Biochemist: A loop tryptophan stands out at this site on our target, a DUF3892 domain-containing protein from Gammaproteobacteria.

The target sequence is: MADRKVTKTGKGDGNVITKLCNSGEWWSPRSKDDAIDDIDSGRHSYYVMVGSSKVNIHVVNVGGKKHLRTDRDGKGKNNLEELPDC

The starting minibinder, where all replacements go, is: NLSPKERIIFVFESVLDELSPNATENEIRAVRIFAQIFEYLIDNEFEGENLEAFVEKYRRAVMRYLRRRRLKDSEEYKRLFMFIVEEMLRRLQ

Predicted structure:
Amino acid sequence: MADRKVTKTGKGDGNVITKLCNSGEWWSPRSKDDAIDDIDSGRHSYYVMVGSSKVNIHVVNVGGKKHLRTDRDGKGKNNLEELPDC
Amino acid sequence: NLSPKERIIFVFESVLDELSPNATENEIRAVRIFAQIFEYLIDNEFEGENLEAFVEKYRRAVMRYLRRRRLKDSEEYKRLFMFIVEEMLRRLQ
């Protein structure tokens, strides 16, 4: 039921996001699959700060696979890729 | 309309979320350990709707962990853990 601030991300092949992190939080690191389940179930929401703006993290289906992105259609800028590594 | 599994997860995470804003770095480290053990038991050893029995299983697992590790801060970790367990039981009533 928490709105979770993400400050770092894990990246894999093709800059795919593999986990969400905030080093001061007990839930960090949160795997991609677990974060997707949280969002899809409505249990938790996740966001990043871009400057002073809060930007939500969404689940986007690309080629039958679910991914975490800040752009709704998967065609814009994914702010998660710009965060420091966990 | 939470299942028993969902309910105990919600209670656990709520206690941690309420505790963590005022926690020291050492307390956050302790809570991460407690969360790791909790997640393991939920994934592998949750067998029913007797939530008090599950909390007791969880208590035993964490206490065993703390005893075996002989951590310098073990008394602090025990107090924090007992607080968490007592809050969980209160909310599950």
């Amino acid at each position: 039921m928490a709105d979770r601030k993400v400050t770092k991300t894990g990246k894999g092949d093709g800059n795919v996001i593999t986990k969400l992190c905030n080093s001061g939080e007990w839930w960090s690191p949160r795997s991609k699959d677990d974060a997707i389940d949280d969002i899809d179930s409505g249990r938790h929401s996740y966001y990043v700060m871009v400057g002073s703006s809060k930007v939500n993290i969404h689940v986007v289906n690309v080629g039958g696979k679910k991914h975490l992105r800040t752009d709704r259609d998967g065609k814009g800028k994914n702010n998660l890729e710009e965060l420091p590594d966990c | 309309n939470l299942s028993p599994k969902e309910r105990i997860i919600f209670v656990f995470e709520s206690v941690l979320d309420e505790l963590s804003p005022n926690a020291t770095e050492n307390e956050i480290r302790a809570v991460r350990i407690f969360a790791q053990i909790f997640e393991y038991l939920i994934d592998n050893e949750f067998e029913g709707e007797n939530l008090e029995a599950f909390v007791e299983k969880y208590r035993r697992a964490v206490m065993r962990y703390l005893r075996r590790r002989r951590l310098k801060d073990s008394e602090e970790y025990k107090r924090l853990f007992m607080f968490i367990v007592e809050e969980m039981l209160r909310r599950l009533q």

Structural biologist: Every structure and binding outcome here is computed, not measured.

Biochemist: How does Asp17Ala look for binding?

Structural biologist: Poor; predicted binding deteriorates. Asp17, in the binder's first helix, hydrogen-bonds to target Trp26. Alanine cannot, which may explain the loss, though the mutant has no reliable placement.

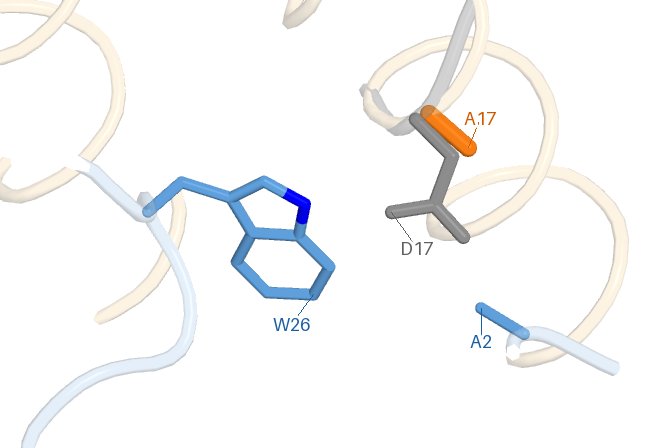
Asp17Ala overlaid on the starting pose near target Ala2 and Trp26, with the old side chain gray, the new orange and target residues blue. In every panel, a dashed line is a polar contact in that particular model; the discussion ignores those that don't recur across predictions.

Biochemist: Is it true that Val31Met would leave binding unaffected?

Structural biologist: No, predicted binding rises sharply, making this the template, the best design so far and the base for further replacements. In the second helix, Val31 rests against target Trp26, while methionine only grazes it. Binder Ile28 gains contact with target Glu25, and binder Arg32 loses its Trp26 packing. These shifts don't clearly explain the gain.

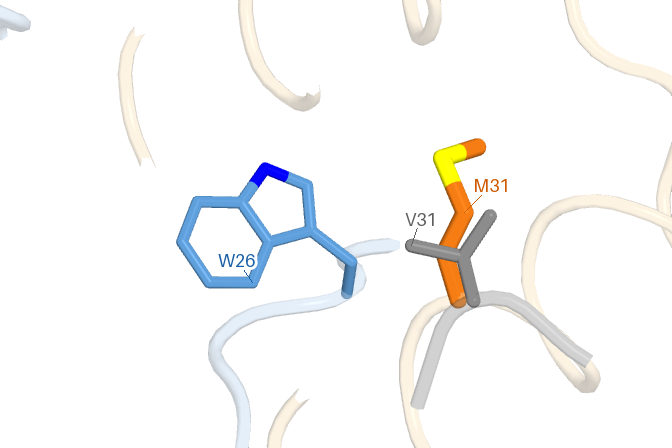
Val31Met beside target Trp26.

Biochemist: Would Ile28Tyr + Arg32Leu + Ala35Tyr help or hurt the interaction?

Structural biologist: Hurt badly, by prediction, leaving no dependable pose. Leucine cannot reproduce Arg32's hydrogen bonds to the target backbone at Ser23, Glu25 and Ser28, and the tyrosines might crowd target Glu25 and Trp26.

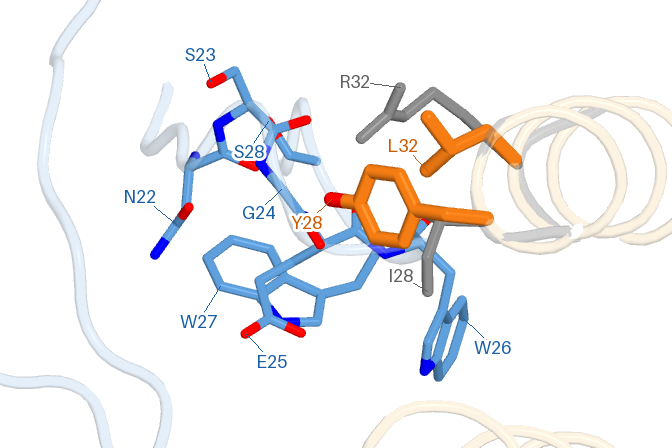
Arg32Leu and Ile28Tyr overlaid on the template pose, with target Asn22 through Ser28.

Biochemist: How does Arg32Ile look on its own?

Structural biologist: Very poor; modelled binding falls steeply. Its placement is uncertain, but a branched hydrocarbon presumably leaves that target backbone without a hydrogen-bond partner.

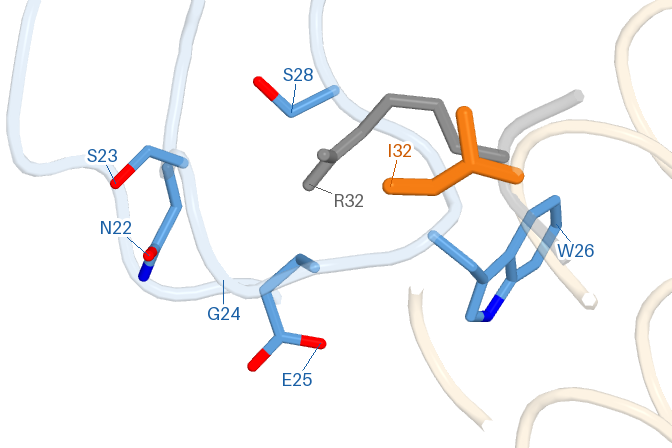
Arg32Ile near target Ser23, Glu25, Trp26 and Ser28.

Biochemist: Would Leu16Phe + Ser20Arg + Met31Leu leave binding unaffected?

Structural biologist: No, a large drop is predicted. All three template residues touch target Trp26, Ser20 and Met31 only lightly. The replacements may disturb the fit around its ring, but there is no trustworthy pose to check.

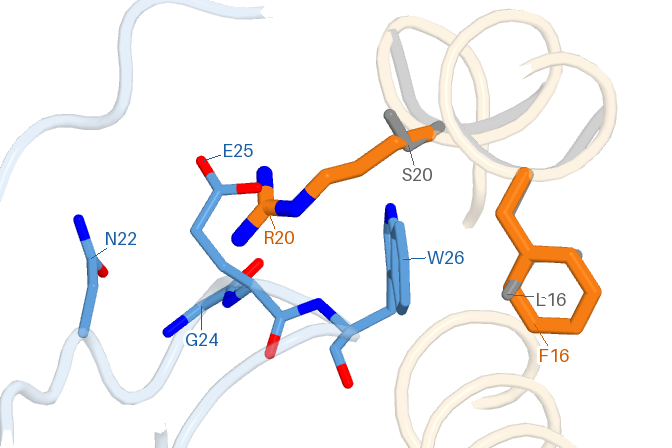
Ser20Arg and Leu16Phe overlaid on the template pose, near target Gly24, Glu25 and Trp26.

Biochemist: Would Leu16Met + Arg32Gln help or hurt?

Structural biologist: Help greatly, the predictions say, and both join the template. Met16 keeps leucine's contact with target Trp26. Gln32 gives up the backbone bond to target Ser28, retains those to Ser23 and Glu25, and also lies against Trp26. Binder Phe12 now meets Trp26 and binder Ile28 meets target Gly24, although binder Glu13 nears the like-charged target Asp38. A snugger enclosure of the ring is plausible, but neither replacement can claim sole credit.

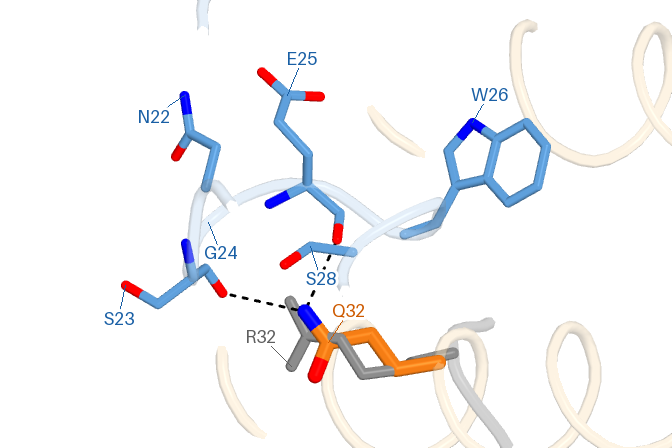
Arg32Gln near target Ser23, Glu25, Trp26 and Ser28.

Biochemist: How does Met31Val + Asp43Tyr look?

Structural biologist: Poor; computed binding deteriorates greatly. Met31 now sits against target Trp26, as does valine. Farther along that helix, tyrosine removes Asp43's repulsion with target Asp34 but scarcely contacts it. Binder Ser20 gains packing while binder Asp17 and Ile28 lose some. Since methionine beats valine earlier, I suspect the reversal contributes.

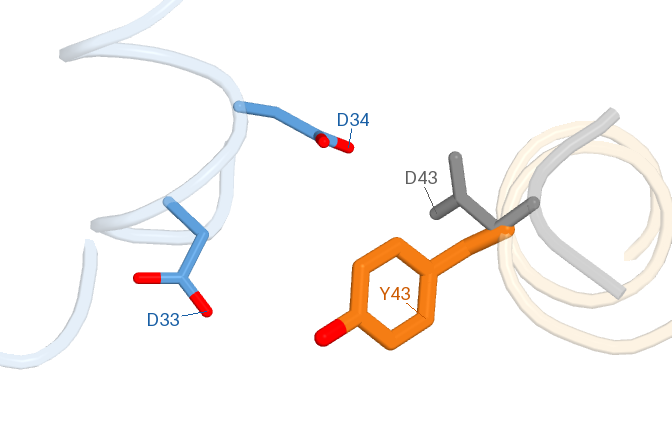
Asp43Tyr beside target Asp33 and Asp34.

Biochemist: Is binding unaffected by Gln32Arg + Lys72Ala + Phe81Leu?

Structural biologist: No, it is expected to fall sharply. Arginine bonds to target Ser23 and Ser28 rather than Ser23 and Glu25, while still touching Trp26. Binder Phe12 loses target Trp26, and binder Ile28 loses target Gly24. Positions 72 and 81 make no lasting target contact, but could affect the binder's fold.

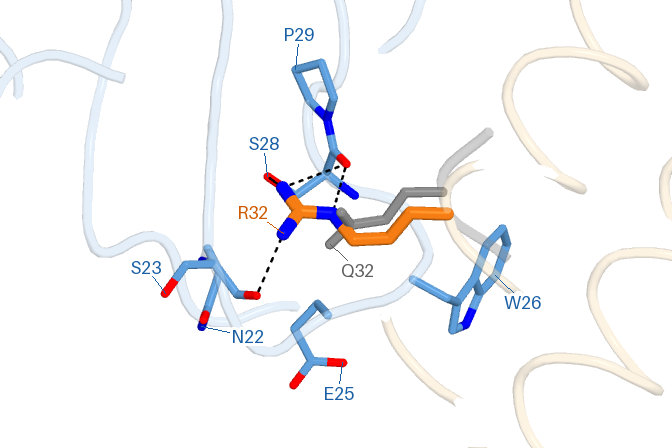
Gln32Arg near target Ser23, Glu25, Trp26 and Ser28.

Biochemist: Would Ser20Tyr + Gln32Asn + Ala35Val help or hurt?

Structural biologist: Hurt severely in the model, with no convincing pose. Asparagine may be too short for glutamine's backbone bonds, and the larger residues at 20 and 35 may crowd target Trp26.

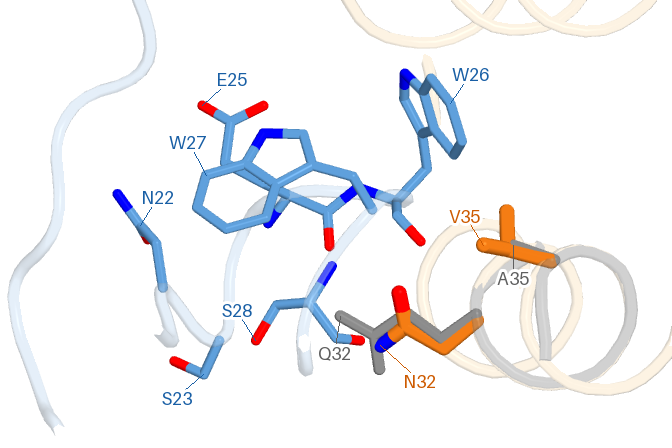
Gln32Asn and Ala35Val overlaid on the template pose, near target Ser23, Glu25, Trp26 and Trp27.

Biochemist: How does Met16Tyr look for binding?

Structural biologist: Very poor; predicted binding drops a long way. Both side chains press against target Trp26, so the contacts don't explain it. Perhaps a rigid, polar-tipped ring fits less well than an aliphatic chain.

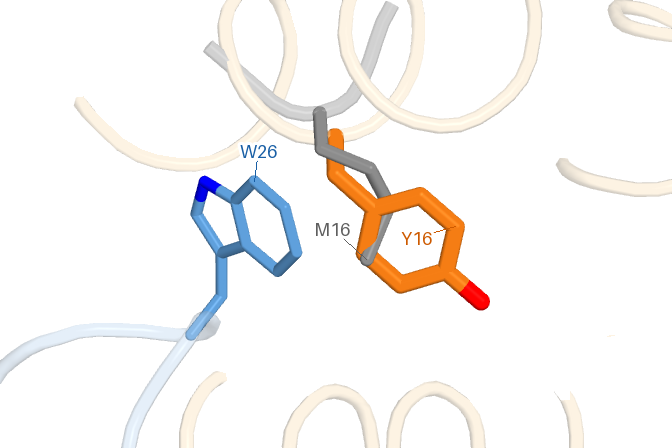
Met16Tyr beside target Trp26.

Biochemist: Is it true that Ala35Asn + Tyr77His would leave binding unaffected?

Structural biologist: Yes, essentially unaffected in the prediction, so the template stays. Asparagine touches target Trp26 as alanine does, although binder Phe12 loses that contact. Position 77, in the fourth helix, has no consistent target partner.

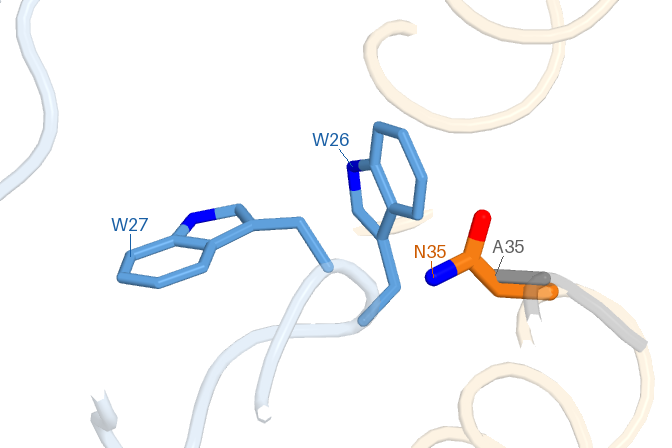
Ala35Asn beside target Trp26 and Trp27.

Biochemist: Would Gln32His + Gln36Met help or hurt?

Structural biologist: Hurt, with a large predicted loss. Histidine stays against target Trp26 but loses the backbone bonds. Methionine abandons Gln36's packing and backbone bond with target Pro29. Losing both glutamines probably loosens the grip on the loop.

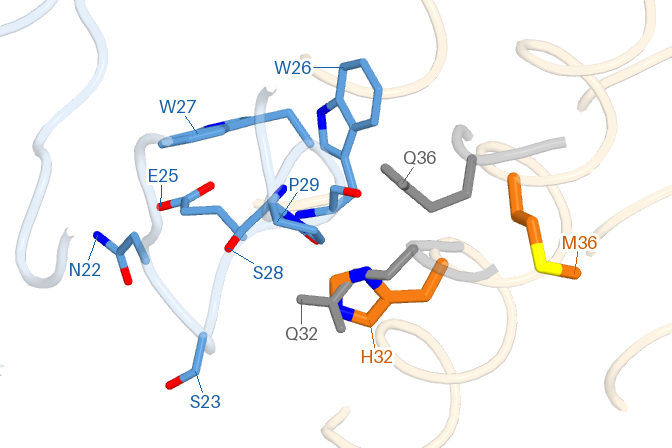
Gln32His and Gln36Met near target Ser23, Glu25, Trp26 and Pro29.

Biochemist: How does Ser20Tyr + Met31Asn + Ala35Thr look?

Structural biologist: Poor; modelled binding is far weaker, and the placement is unresolved. All three positions border target Trp26, so added bulk or the loss of hydrophobic methionine could be responsible.

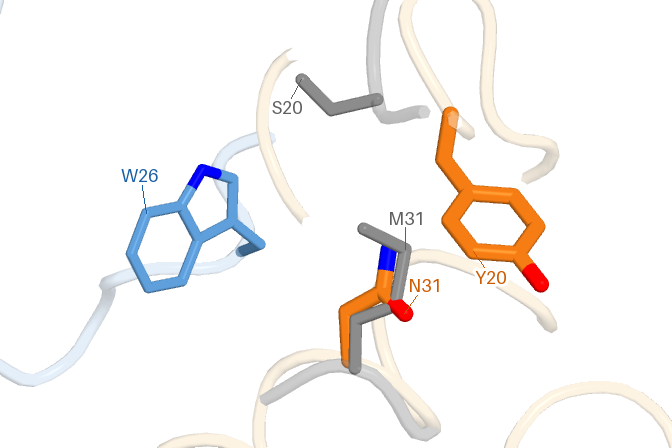
Ser20Tyr and Met31Asn overlaid on the template pose beside target Trp26.

Biochemist: Would Gln32Tyr leave binding as it is?

Structural biologist: No, predicted binding drops. Tyrosine lies along target Trp27, Ser28 and Pro29, giving up glutamine's backbone bonds and Trp26 contact. Binder Glu13 also loses a salt bridge to target Arg30. The new packing apparently cannot compensate.

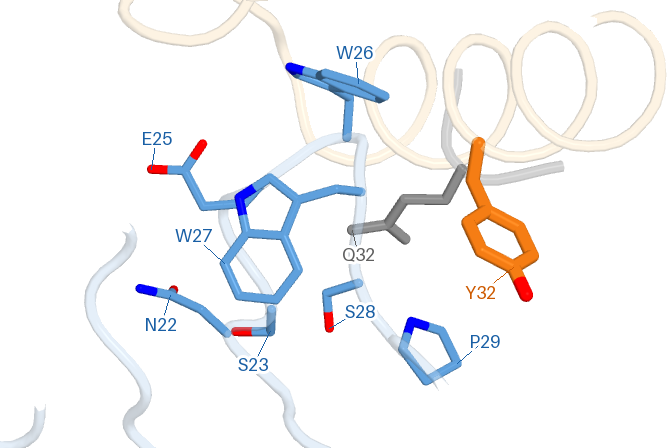
Gln32Tyr near target Trp26, Trp27, Ser28 and Pro29.

Biochemist: Would Phe10Tyr + Ala35Asn + Asp43Lys help or hurt?

Structural biologist: Help, by prediction, and all three enter the template. Lys43 turns repulsion with target Asp34 into a salt bridge. Asn35 keeps contact with target Trp26, binder Phe12 loses it, and position 10 has no stable target contact. Charge reversal is the likeliest explanation, though it isn't isolated.

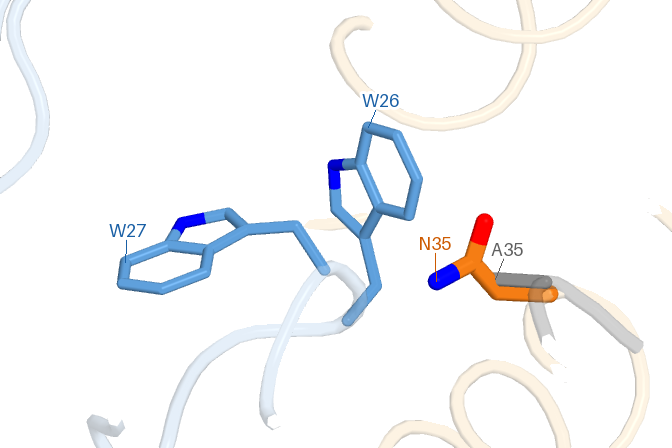
Ala35Asn next to target Trp26 and Trp27.

Biochemist: How does Glu6Arg + Glu13Val + Lys43Asp look?

Structural biologist: Very poor; computed binding falls sharply. In the first helix, Arg6 brings positive charge near target Arg43, where Glu6 has no steady contact. Val13 still touches target Trp26 but loses glutamate's hydrogen bond to target His44. Asp43 trades the salt bridge for repulsion. Each could contribute.

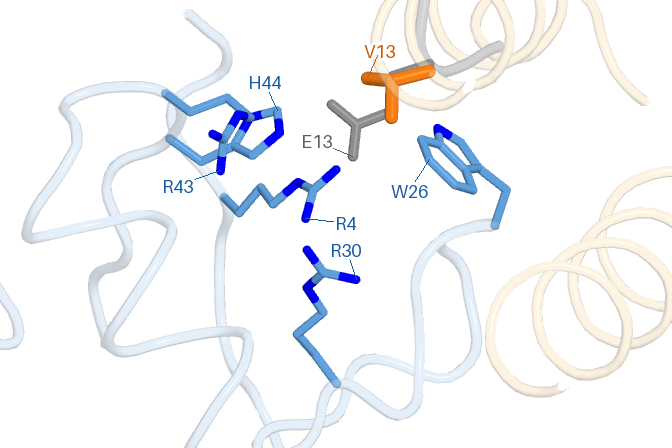
Glu13Val among target Arg4, Trp26, Arg30, Arg43 and His44.

Biochemist: Is it true that Gln36Trp + Lys43Asn would leave binding unaffected?

Structural biologist: No, binding is expected to drop. Tryptophan loses glutamine's hold on target Pro29, and asparagine offers target Asp34 a hydrogen bond instead of a salt bridge, probably a weaker attraction. Binder Ile28 also loses contact with target Glu25.

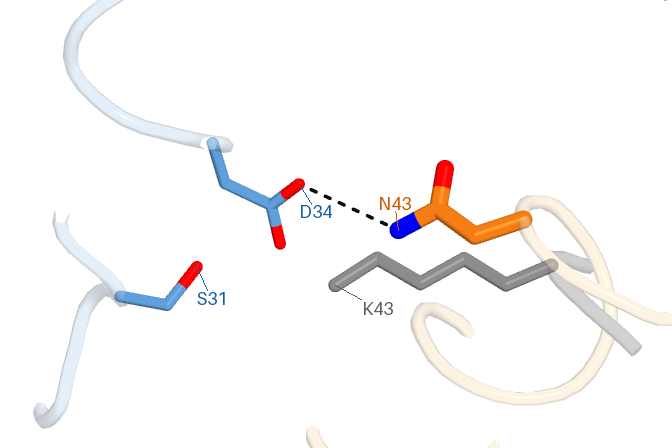
Lys43Asn beside target Ser31 and Asp34.

Biochemist: Which design comes out best overall?

Structural biologist: The one carrying Phe10Tyr + Leu16Met + Val31Met + Arg32Gln + Ala35Asn + Asp43Lys. It is predicted to bind far better than the start, with a confidently modelled interface.

Its sequence is: NLSPKERIIYVFESVMDELSPNATENEIRAMQIFNQIFEYLIKNEFEGENLEAFVEKYRRAVMRYLRRRRLKDSEEYKRLFMFIVEEMLRRLQ

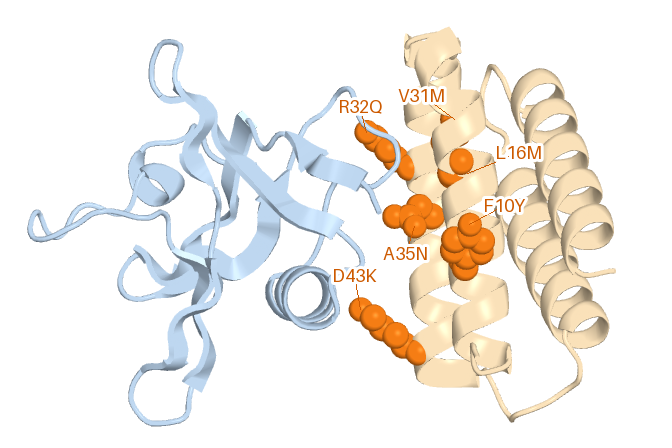
The whole final complex, with the target pale blue, the binder pale orange and side chains that differ from the start as orange spheres.

Biochemist: So what does this target want from a binder?

Structural biologist: The predictions favor surrounding target Trp26 with flexible hydrophobic methionines at binder positions 16 and 31, a hydrogen-bonding aspartate at 17, and alanine or asparagine at 35. Glutamines at 32 and 36 hold the target loop's backbone, with Ile28 packing alongside. Around the edge, binder Glu13, Glu39 and Lys43 pair with target His44, Arg30 and Asp34 respectively, though Glu39 is never varied.

They argue against aromatic residues at 16 and side chains at 32 that sacrifice the backbone bonds. Bulk at 20, losing glutamine at 36 and negative charge at 43 also look best avoided, though that evidence comes only from combined replacements.